Scientist: The target is a polyketide cyclase from Actinomycetes, with the sequence MMEISEPSTANAQRLWHYLGDVERWGDHLPTFKSVRHVGGPTPTDVGSRFEVRQPGVATAVYEITRWEPEQGFTWVGRVPGVATTGSHDIEPDGDGNRIRLALDWSGPLAWAIRPLLSAKARRMMQSEGQTIAGLAERPEG

The starting minibinder is MSLAEQVEERFEKIKEEFGKEEAIREVASFADFLAQLLEEEEDPEIREQLKKLIEALKEVVRKRQ

Predicted structure:
Amino acid sequence: MMEISEPSTANAQRLWHYLGDVERWGDHLPTFKSVRHVGGPTPTDVGSRFEVRQPGVATAVYEITRWEPEQGFTWVGRVPGVATTGSHDIEPDGDGNRIRLALDWSGPLAWAIRPLLSAKARRMMQSEGQTIAGLAERPEG
Amino acid sequence: MSLAEQVEERFEKIKEEFGKEEAIREVASFADFLAQLLEEEEDPEIREQLKKLIEALKEVVRKRQ
């Protein structure tokens, strides 16, 4: 399992406004082209499914498996032989908070993915955490 | 353990759980997924590793058809 942590002075509600609004990630995060609802509940909850497009990454559908507003969420994307589990959390950190992003590859062929993609995935997650924290720390606008 | 041996071991695990036809389909589909990643990858070392892995996966599938 790979993870990053990004501190922020923003409150949990402000961080969640950006972190949990996954369909807007393509508007804000350079590592995402689009996130589009393709099935399951609206508004977003466990079972909601999203088509995710990212630069230099194959398109995949992710399904929400944990949805805790202002605290975090988890989703799972599947390709042949590999499941990608992405966890996104907001945790108290001193007088502020931190964003914790974690990624795990599982399945019979996951062993091949880790050495190939771990460095890239870490850089993408660091960028995502930094961008969300930056957006949440801005005055309204 | 060589890459070829690792791929064969993983194929056999999938086959034991889901059967030969499903193992062939799964491994072939994974090779196709990696080929898509290869088209986008610019790092020469990662590209070489992808090429070797794709070749090993395709060989395992070929030997069982």

All the structures here are computed, and whether binding goes up or down is a prediction that no measurement has confirmed.

What does Q6→L/F30→N/E41→I do to the binder?

Colleague: It is predicted to diminish binding sharply. F30, on the binder's second helix, lies against the target's P80, V82, L109, A112 and I113, whereas the small, polar asparagine reaches only L109. On the first helix, L6 loses glutamine's hydrogen bond to target W111. In a loop, I41 picks up target V57 and A58, but the binder now docks differently. Lost hydrophobic contact probably outweighs that gain, and the starting design remains the parent.

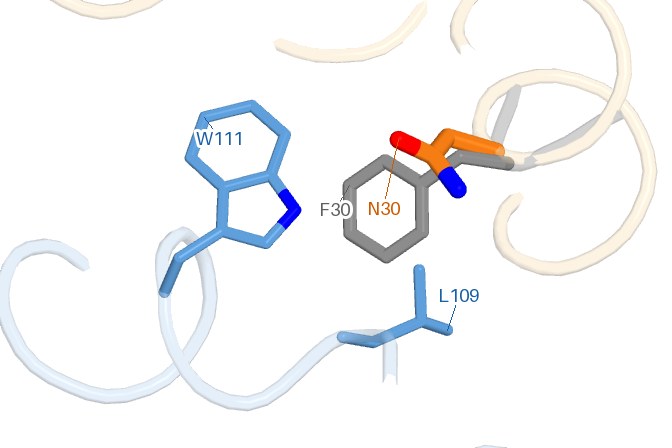
F30→N near target L109 and W111, with the old binder laid onto the new pose; the old side chain is gray, the new one orange and target residues blue. In every panel, a dashed line is a polar contact in that particular model; a bond that most other predictions lack is treated as absent in the text.

Scientist: What about R10→P/S29→G/I46→K?

Colleague: Predicted binding is essentially unchanged, so the parent stays. On the first helix, R10 rests on target W111 and hydrogen-bonds to the backbone of P108. Proline gives up both but lies against P108 and L109, perhaps compensating. G29 loses most of serine's contact with target P80, and position 46, on the third helix, only grazes target L116 either way.

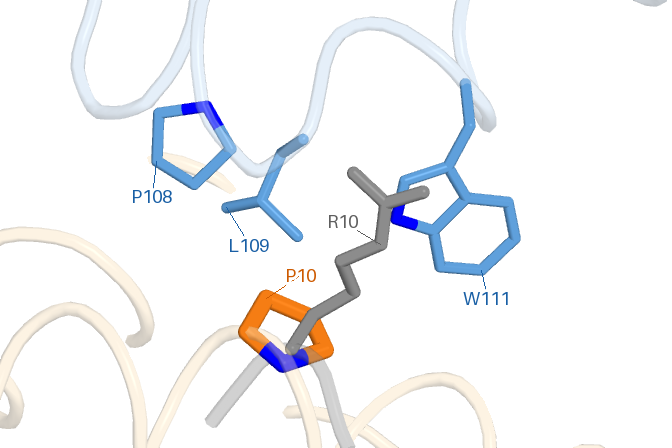
R10→P beside target P108, L109 and W111.

Scientist: And V7→A/R10→F/S29→Q?

Colleague: This mutant ranks far lower, and the model cannot place it reliably. In the parent, V7 and R10 both lean on target W111, and S29 on P80. Shortening the valine and removing arginine's hydrogen bond could undermine the grip around W111, but without a dependable structure that is a guess.

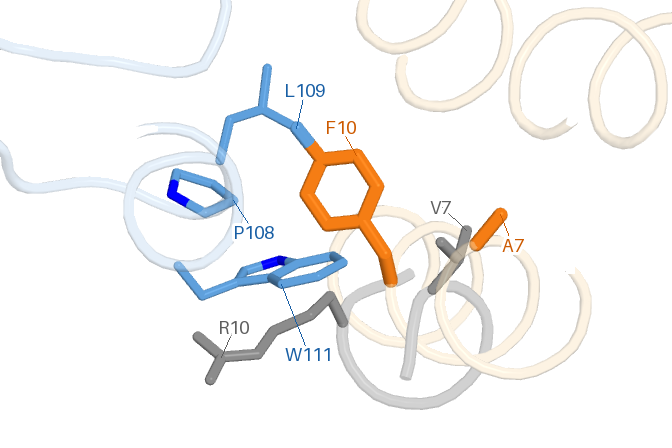
R10→F and V7→A near target P108, L109 and W111.

Scientist: How does E26→I/S29→G/F33→Y fare?

Colleague: Predicted binding is improved, and this becomes the parent. All three changes are on the second helix. Y33 keeps phenylalanine's contacts with target A58 and V79. I26 loses glutamate's hydrogen bond to the target's G81 backbone and only brushes P80, G81 and L109, while G29 grazes P80. The contacts don't explain the gain, though removing a charge beside a nonpolar surface might help.

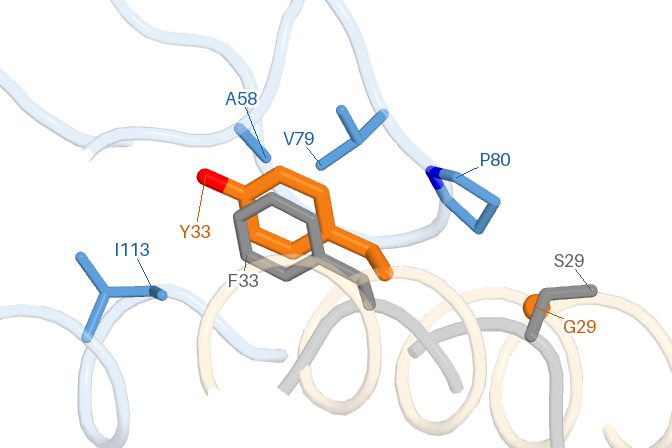
F33→Y and S29→G with target A58, V79, P80 and I113.

Scientist: What happens with R10→L/I14→V/E40→K?

Colleague: The mutant is much less likely to bind, by the model. L10 touches target L109 and W111 but cannot make arginine's hydrogen bond to P108. One turn along, the shorter V14 keeps P108 and loses L109. At the end of the second helix, K40 adds a hydrogen bond to the target's V57 backbone, so I suspect the first-helix changes.

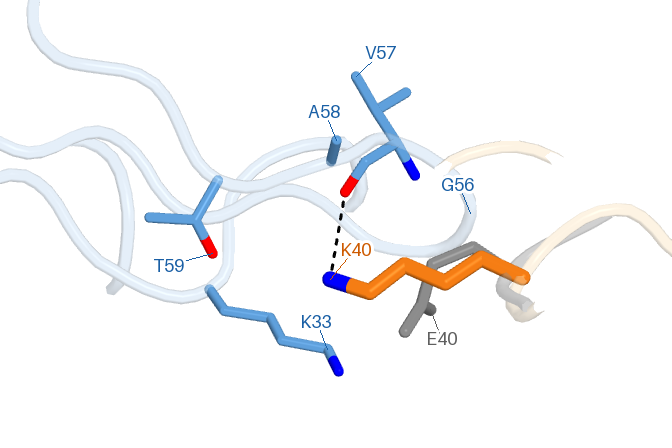
E40→K among target K33, G56, V57, A58 and T59.

Scientist: What does R10→K/V27→I/E40→D give?

Colleague: It ranks about level with the parent, which is kept. K10 lies against target L109 and W111, I27 on the second helix makes fuller contact with L109, and D40 still sits on target G56. Lysine also lacks the hydrogen bond to P108, so losing that bond need not be costly.

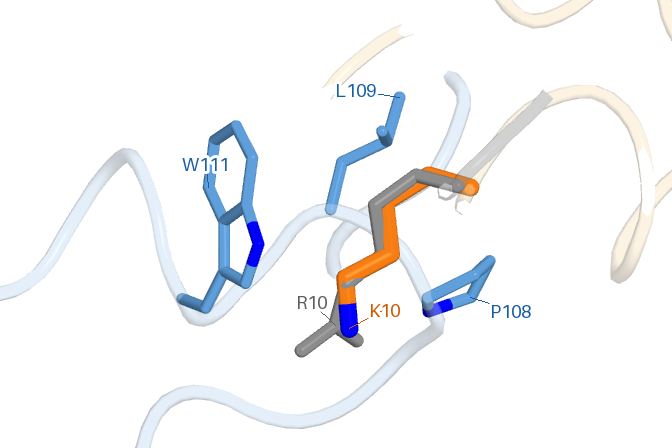
R10→K next to target P108, L109 and W111.

Scientist: And I26→L/F30→S/I46→T?

Colleague: Predicted binding is greatly reduced. Serine hydrogen-bonds to the target's P80 backbone but abandons the phenyl ring's contacts with V82, L109, A112 and I113. Positions 26 and 46 hardly meet the target before or after, so the emptied hydrophobic patch is the likeliest cause.

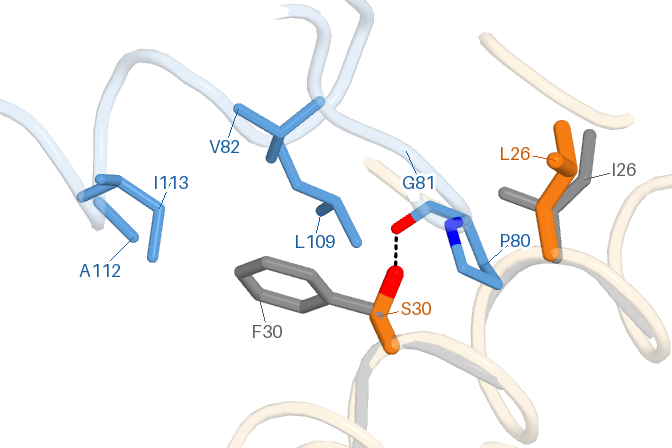
F30→S and I26→L with target P80, G81, V82, L109, A112 and I113.

Scientist: What comes of F30→A/L37→F/E40→D?

Colleague: These changes are predicted to impair binding severely. A30 only skims target P80 and L109. Farther along that helix, F37 keeps leucine's contacts with target V57 and L117 and adds A58, while D40 hydrogen-bonds to the G56 backbone. Gains at that end apparently cannot replace the ring at 30.

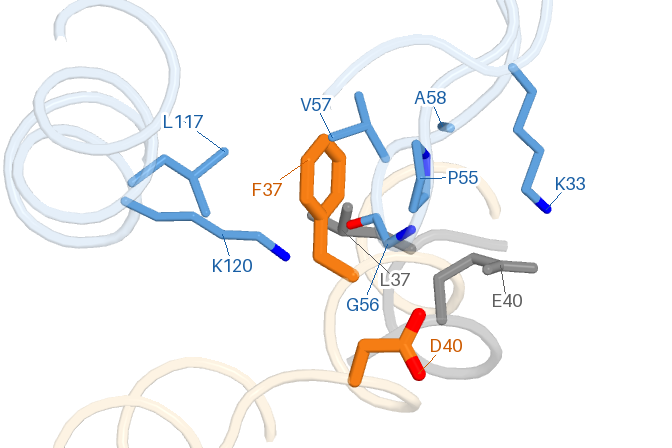
L37→F and E40→D among target K33, P55, G56, V57, A58, L117 and K120.

Scientist: How about I14→L/E40→V/L50→Y?

Colleague: Predicted binding hardly moves, and the parent stands. L14 holds target P108 but lets go of L109, V40 touches V57 as well as G56, and Y50 on the third helix rests on target L116 as leucine does. Small gains and losses may cancel, and position 40 seems not to need a charge.

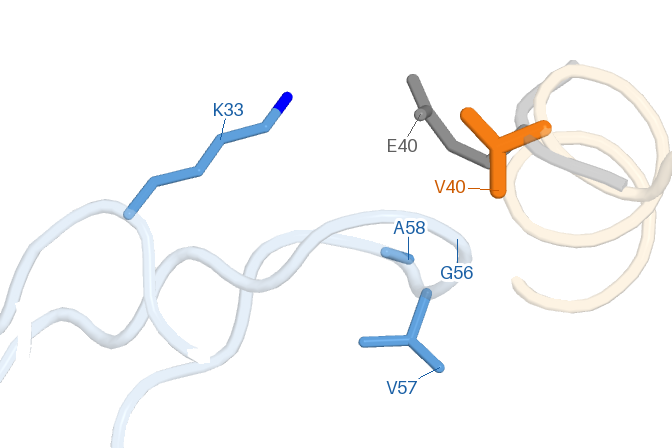
E40→V beside target K33, G56, V57 and A58.

Scientist: What is the result for I14→L/I26→V/F30→H?

Colleague: It ranks lower. H30 touches target P80, V82 and L109 and hydrogen-bonds to the P80 backbone, but misses A112 and I113. V26 settles against P80, and L14 again loses L109. A smaller, more polar ring probably covers this greasy patch less well than phenylalanine.

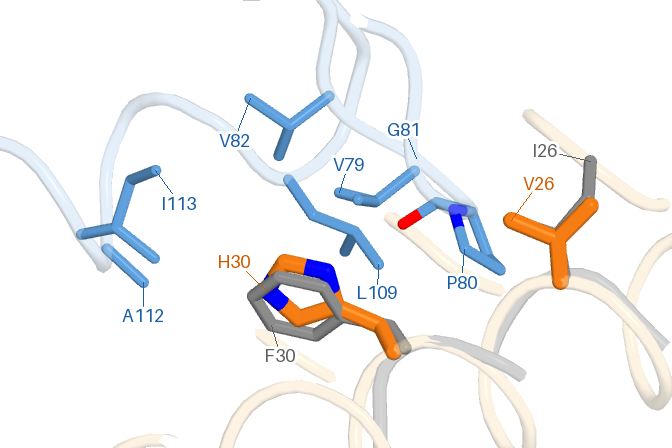
F30→H and I26→V with target V79, P80, G81, V82, L109, A112 and I113.

Scientist: And V27→N/F30→W/E40→T?

Colleague: Binding is predicted to diminish greatly. W30 lies against target P80, G81, P108 and L109, with a hydrogen bond to the P80 backbone, but leaves V82, A112 and I113. N27 loses valine's light touch on L109, and T40 stays on target G56. The indole may be too large to sit where the phenyl ring does.

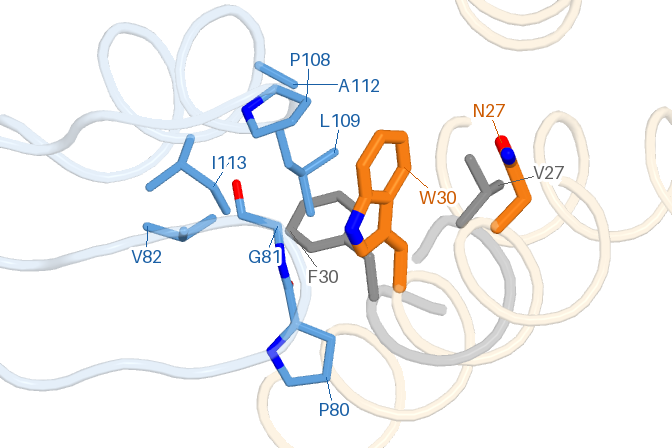
F30→W and V27→N with target P80, G81, V82, P108, L109, A112 and I113.

Scientist: What does R10→W/I26→L/Q49→F do?

Colleague: By the model, it is far less likely to bind, and no trustworthy arrangement emerges. In the parent, R10 meets target P108 and W111, and Q49 on the third helix lies on L116. A rigid aromatic group could crowd either site, but I can't separate the changes.

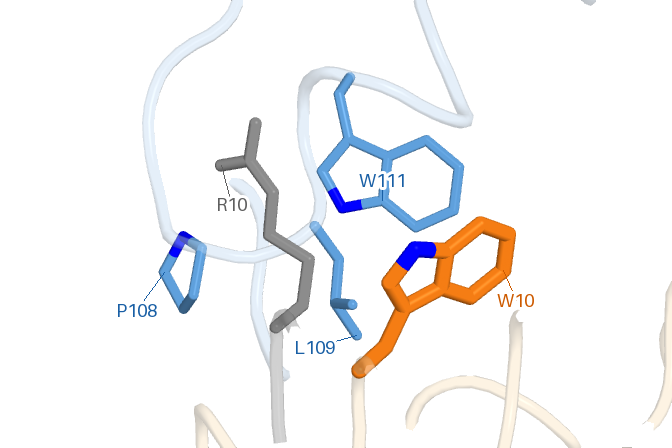
R10→W near target P108, L109 and W111.

Scientist: How does F30→Y/L34→I/E40→K compare?

Colleague: Predicted binding is about the same, so the parent is retained. Y30 keeps target V82, L109 and I113, loses A112 and hydrogen-bonds to the L109 backbone. Its six-membered ring seems to preserve most of the fit. I34, one turn along, grazes I113 as leucine does. K40 again bonds to the target's V57 backbone, which suggests lysine there is tolerated.

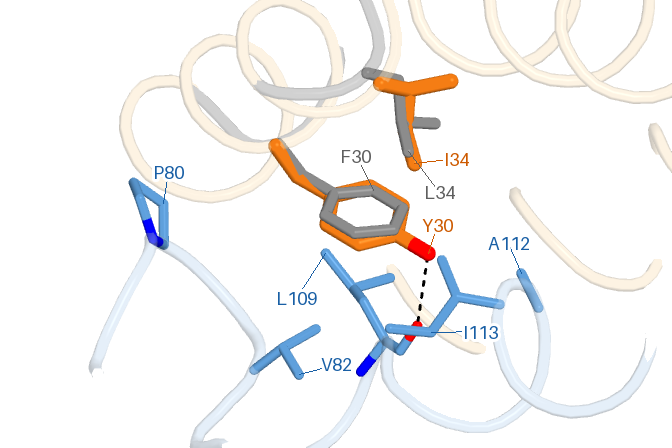
F30→Y and L34→I with target P80, V82, L109, A112 and I113.

Scientist: What about Q6→F/R10→S/L34→A?

Colleague: This set is predicted to boost binding, and it becomes the parent. F6 puts an aromatic ring against target W111 in place of glutamine. S10 keeps the hydrogen bond to the P108 backbone and adds one to W111, while A34 gives up a marginal contact with I113. The binder's L3 and V7 now also rest on W111, and I26 on P80. The short serine may let the helix close around the tryptophan, although no change is tested alone.

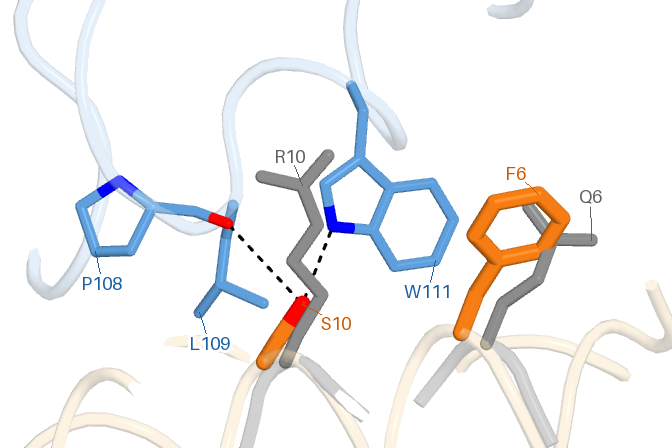
R10→S and Q6→F beside target P108, L109 and W111.

Scientist: And F30→W/E40→Y/L53→M?

Colleague: It ranks far below the new parent. W30 contacts only target P108 and L109, and M53 on the third helix trades leucine's contact with A112 for several glancing ones. Y40 adds target A58, but the binder shifts, and S10 loses its hydrogen bond to W111. This again suggests that tryptophan fits poorly at 30.

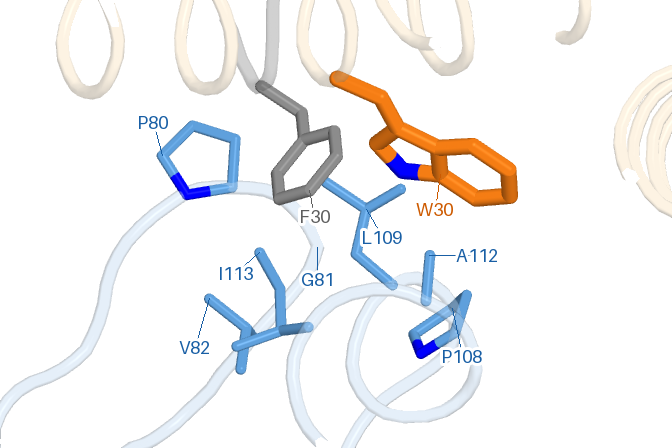
F30→W with target P80, G81, V82, P108, L109, A112 and I113.

Scientist: What happens with F6→I/F30→D/Y33→K?

Colleague: Predicted binding is steeply reduced, with no reliable structure for the complex. Three aromatic rings go at once: F6 from target W111, F30 from the patch around V82 and L109, and Y33 from A58, V79 and I113. Two are replaced by charges, which are probably costly to bury against nonpolar side chains.

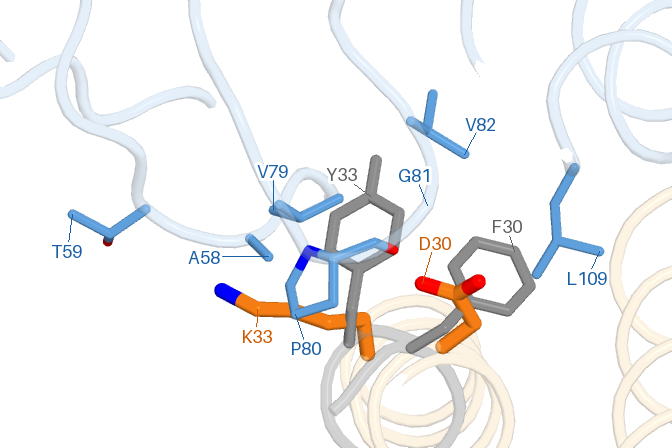
F30→D and Y33→K with target A58, T59, V79, P80, G81, V82 and L109.

Scientist: How does V7→F/S10→L/I26→W do?

Colleague: It is predicted to impair binding heavily, and its placement is uncertain. Leucine cannot form serine's hydrogen bonds to target P108 and W111. All three side chains also grow where the parent already touches the target, V7 at W111 and I26 at P80, so crowding is plausible.

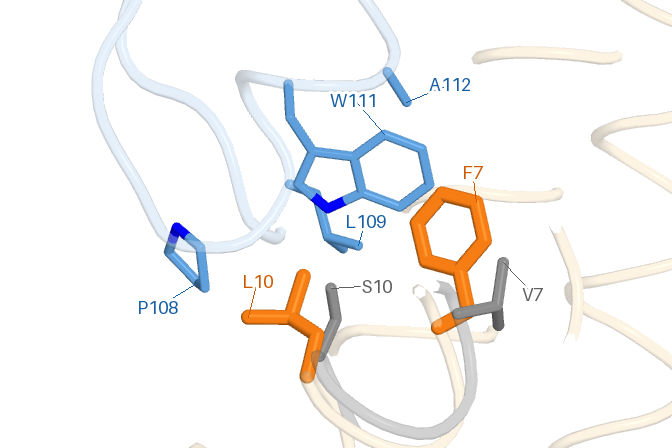
S10→L and V7→F near target P108, L109, W111 and A112, with the mutant laid onto the parent's pose.

Scientist: And L3→M/S10→Y/I26→T?

Colleague: The mutant ranks lower. Near the binder's N-terminus, M3 stays on target W111. Y10 lies against P108 and W111 but makes neither of serine's hydrogen bonds, and T26 has only a faint hold on target P80. Either loss could contribute, and the parent stays.

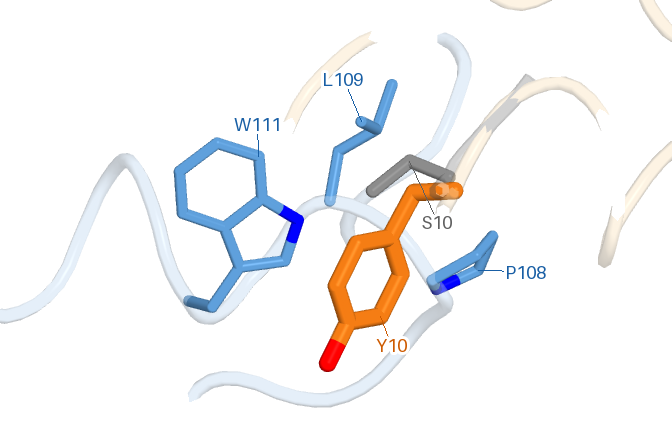
S10→Y next to target P108, L109 and W111.

Scientist: Which design is best overall?

Colleague: The one carrying Q6→F/R10→S/E26→I/S29→G/F33→Y/L34→A. It ranks far higher than the start, and its predicted interface is confident. Its sequence is MSLAEFVEESFEKIKEEFGKEEAIRIVAGFADYAAQLLEEEEDPEIREQLKKLIEALKEVVRKRQ

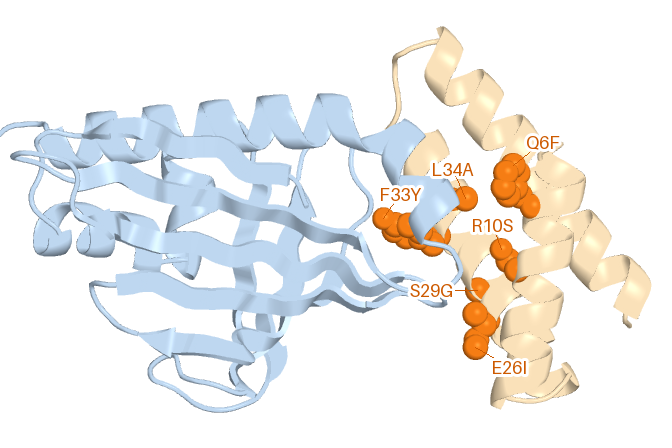
The whole final complex, with the target pale blue, the binder pale orange and side chains that differ from the start as orange spheres.

Scientist: So what does this target want from a binder?

Colleague: The predictions favor a mostly hydrophobic face with closely matched side chains. Binder position 30 suits phenylalanine, or tyrosine, against the target's V82, L109 and I113. Every mutant with a smaller, charged or bulkier residue there ranks lower. Beside it, the favored design has aromatic Y33 on target A58, V79 and I113, and nonpolar I26 on P80.

On the first helix, the model favors L3, F6 and V7 around target W111, I14 on P108 and L109, and a small serine at 10 that hydrogen-bonds to both P108 and W111. Proline and lysine at 10 appear tolerated in place of arginine, while mutants with leucine or an aromatic there all rank lower.

At the edges, binder L37 covers target A58 and L117, E41 forms a salt bridge with K120, Q49 and L50 meet L116, and L53 meets A112. Position 40, by target G56 and V57, seems to accept either charge or valine. Since the changes come in groups, these preferences are inferences, but the predictions argue against burying charge in the hydrophobic center, adding bulk at 10, or trading the fit at 30 for a backbone hydrogen bond.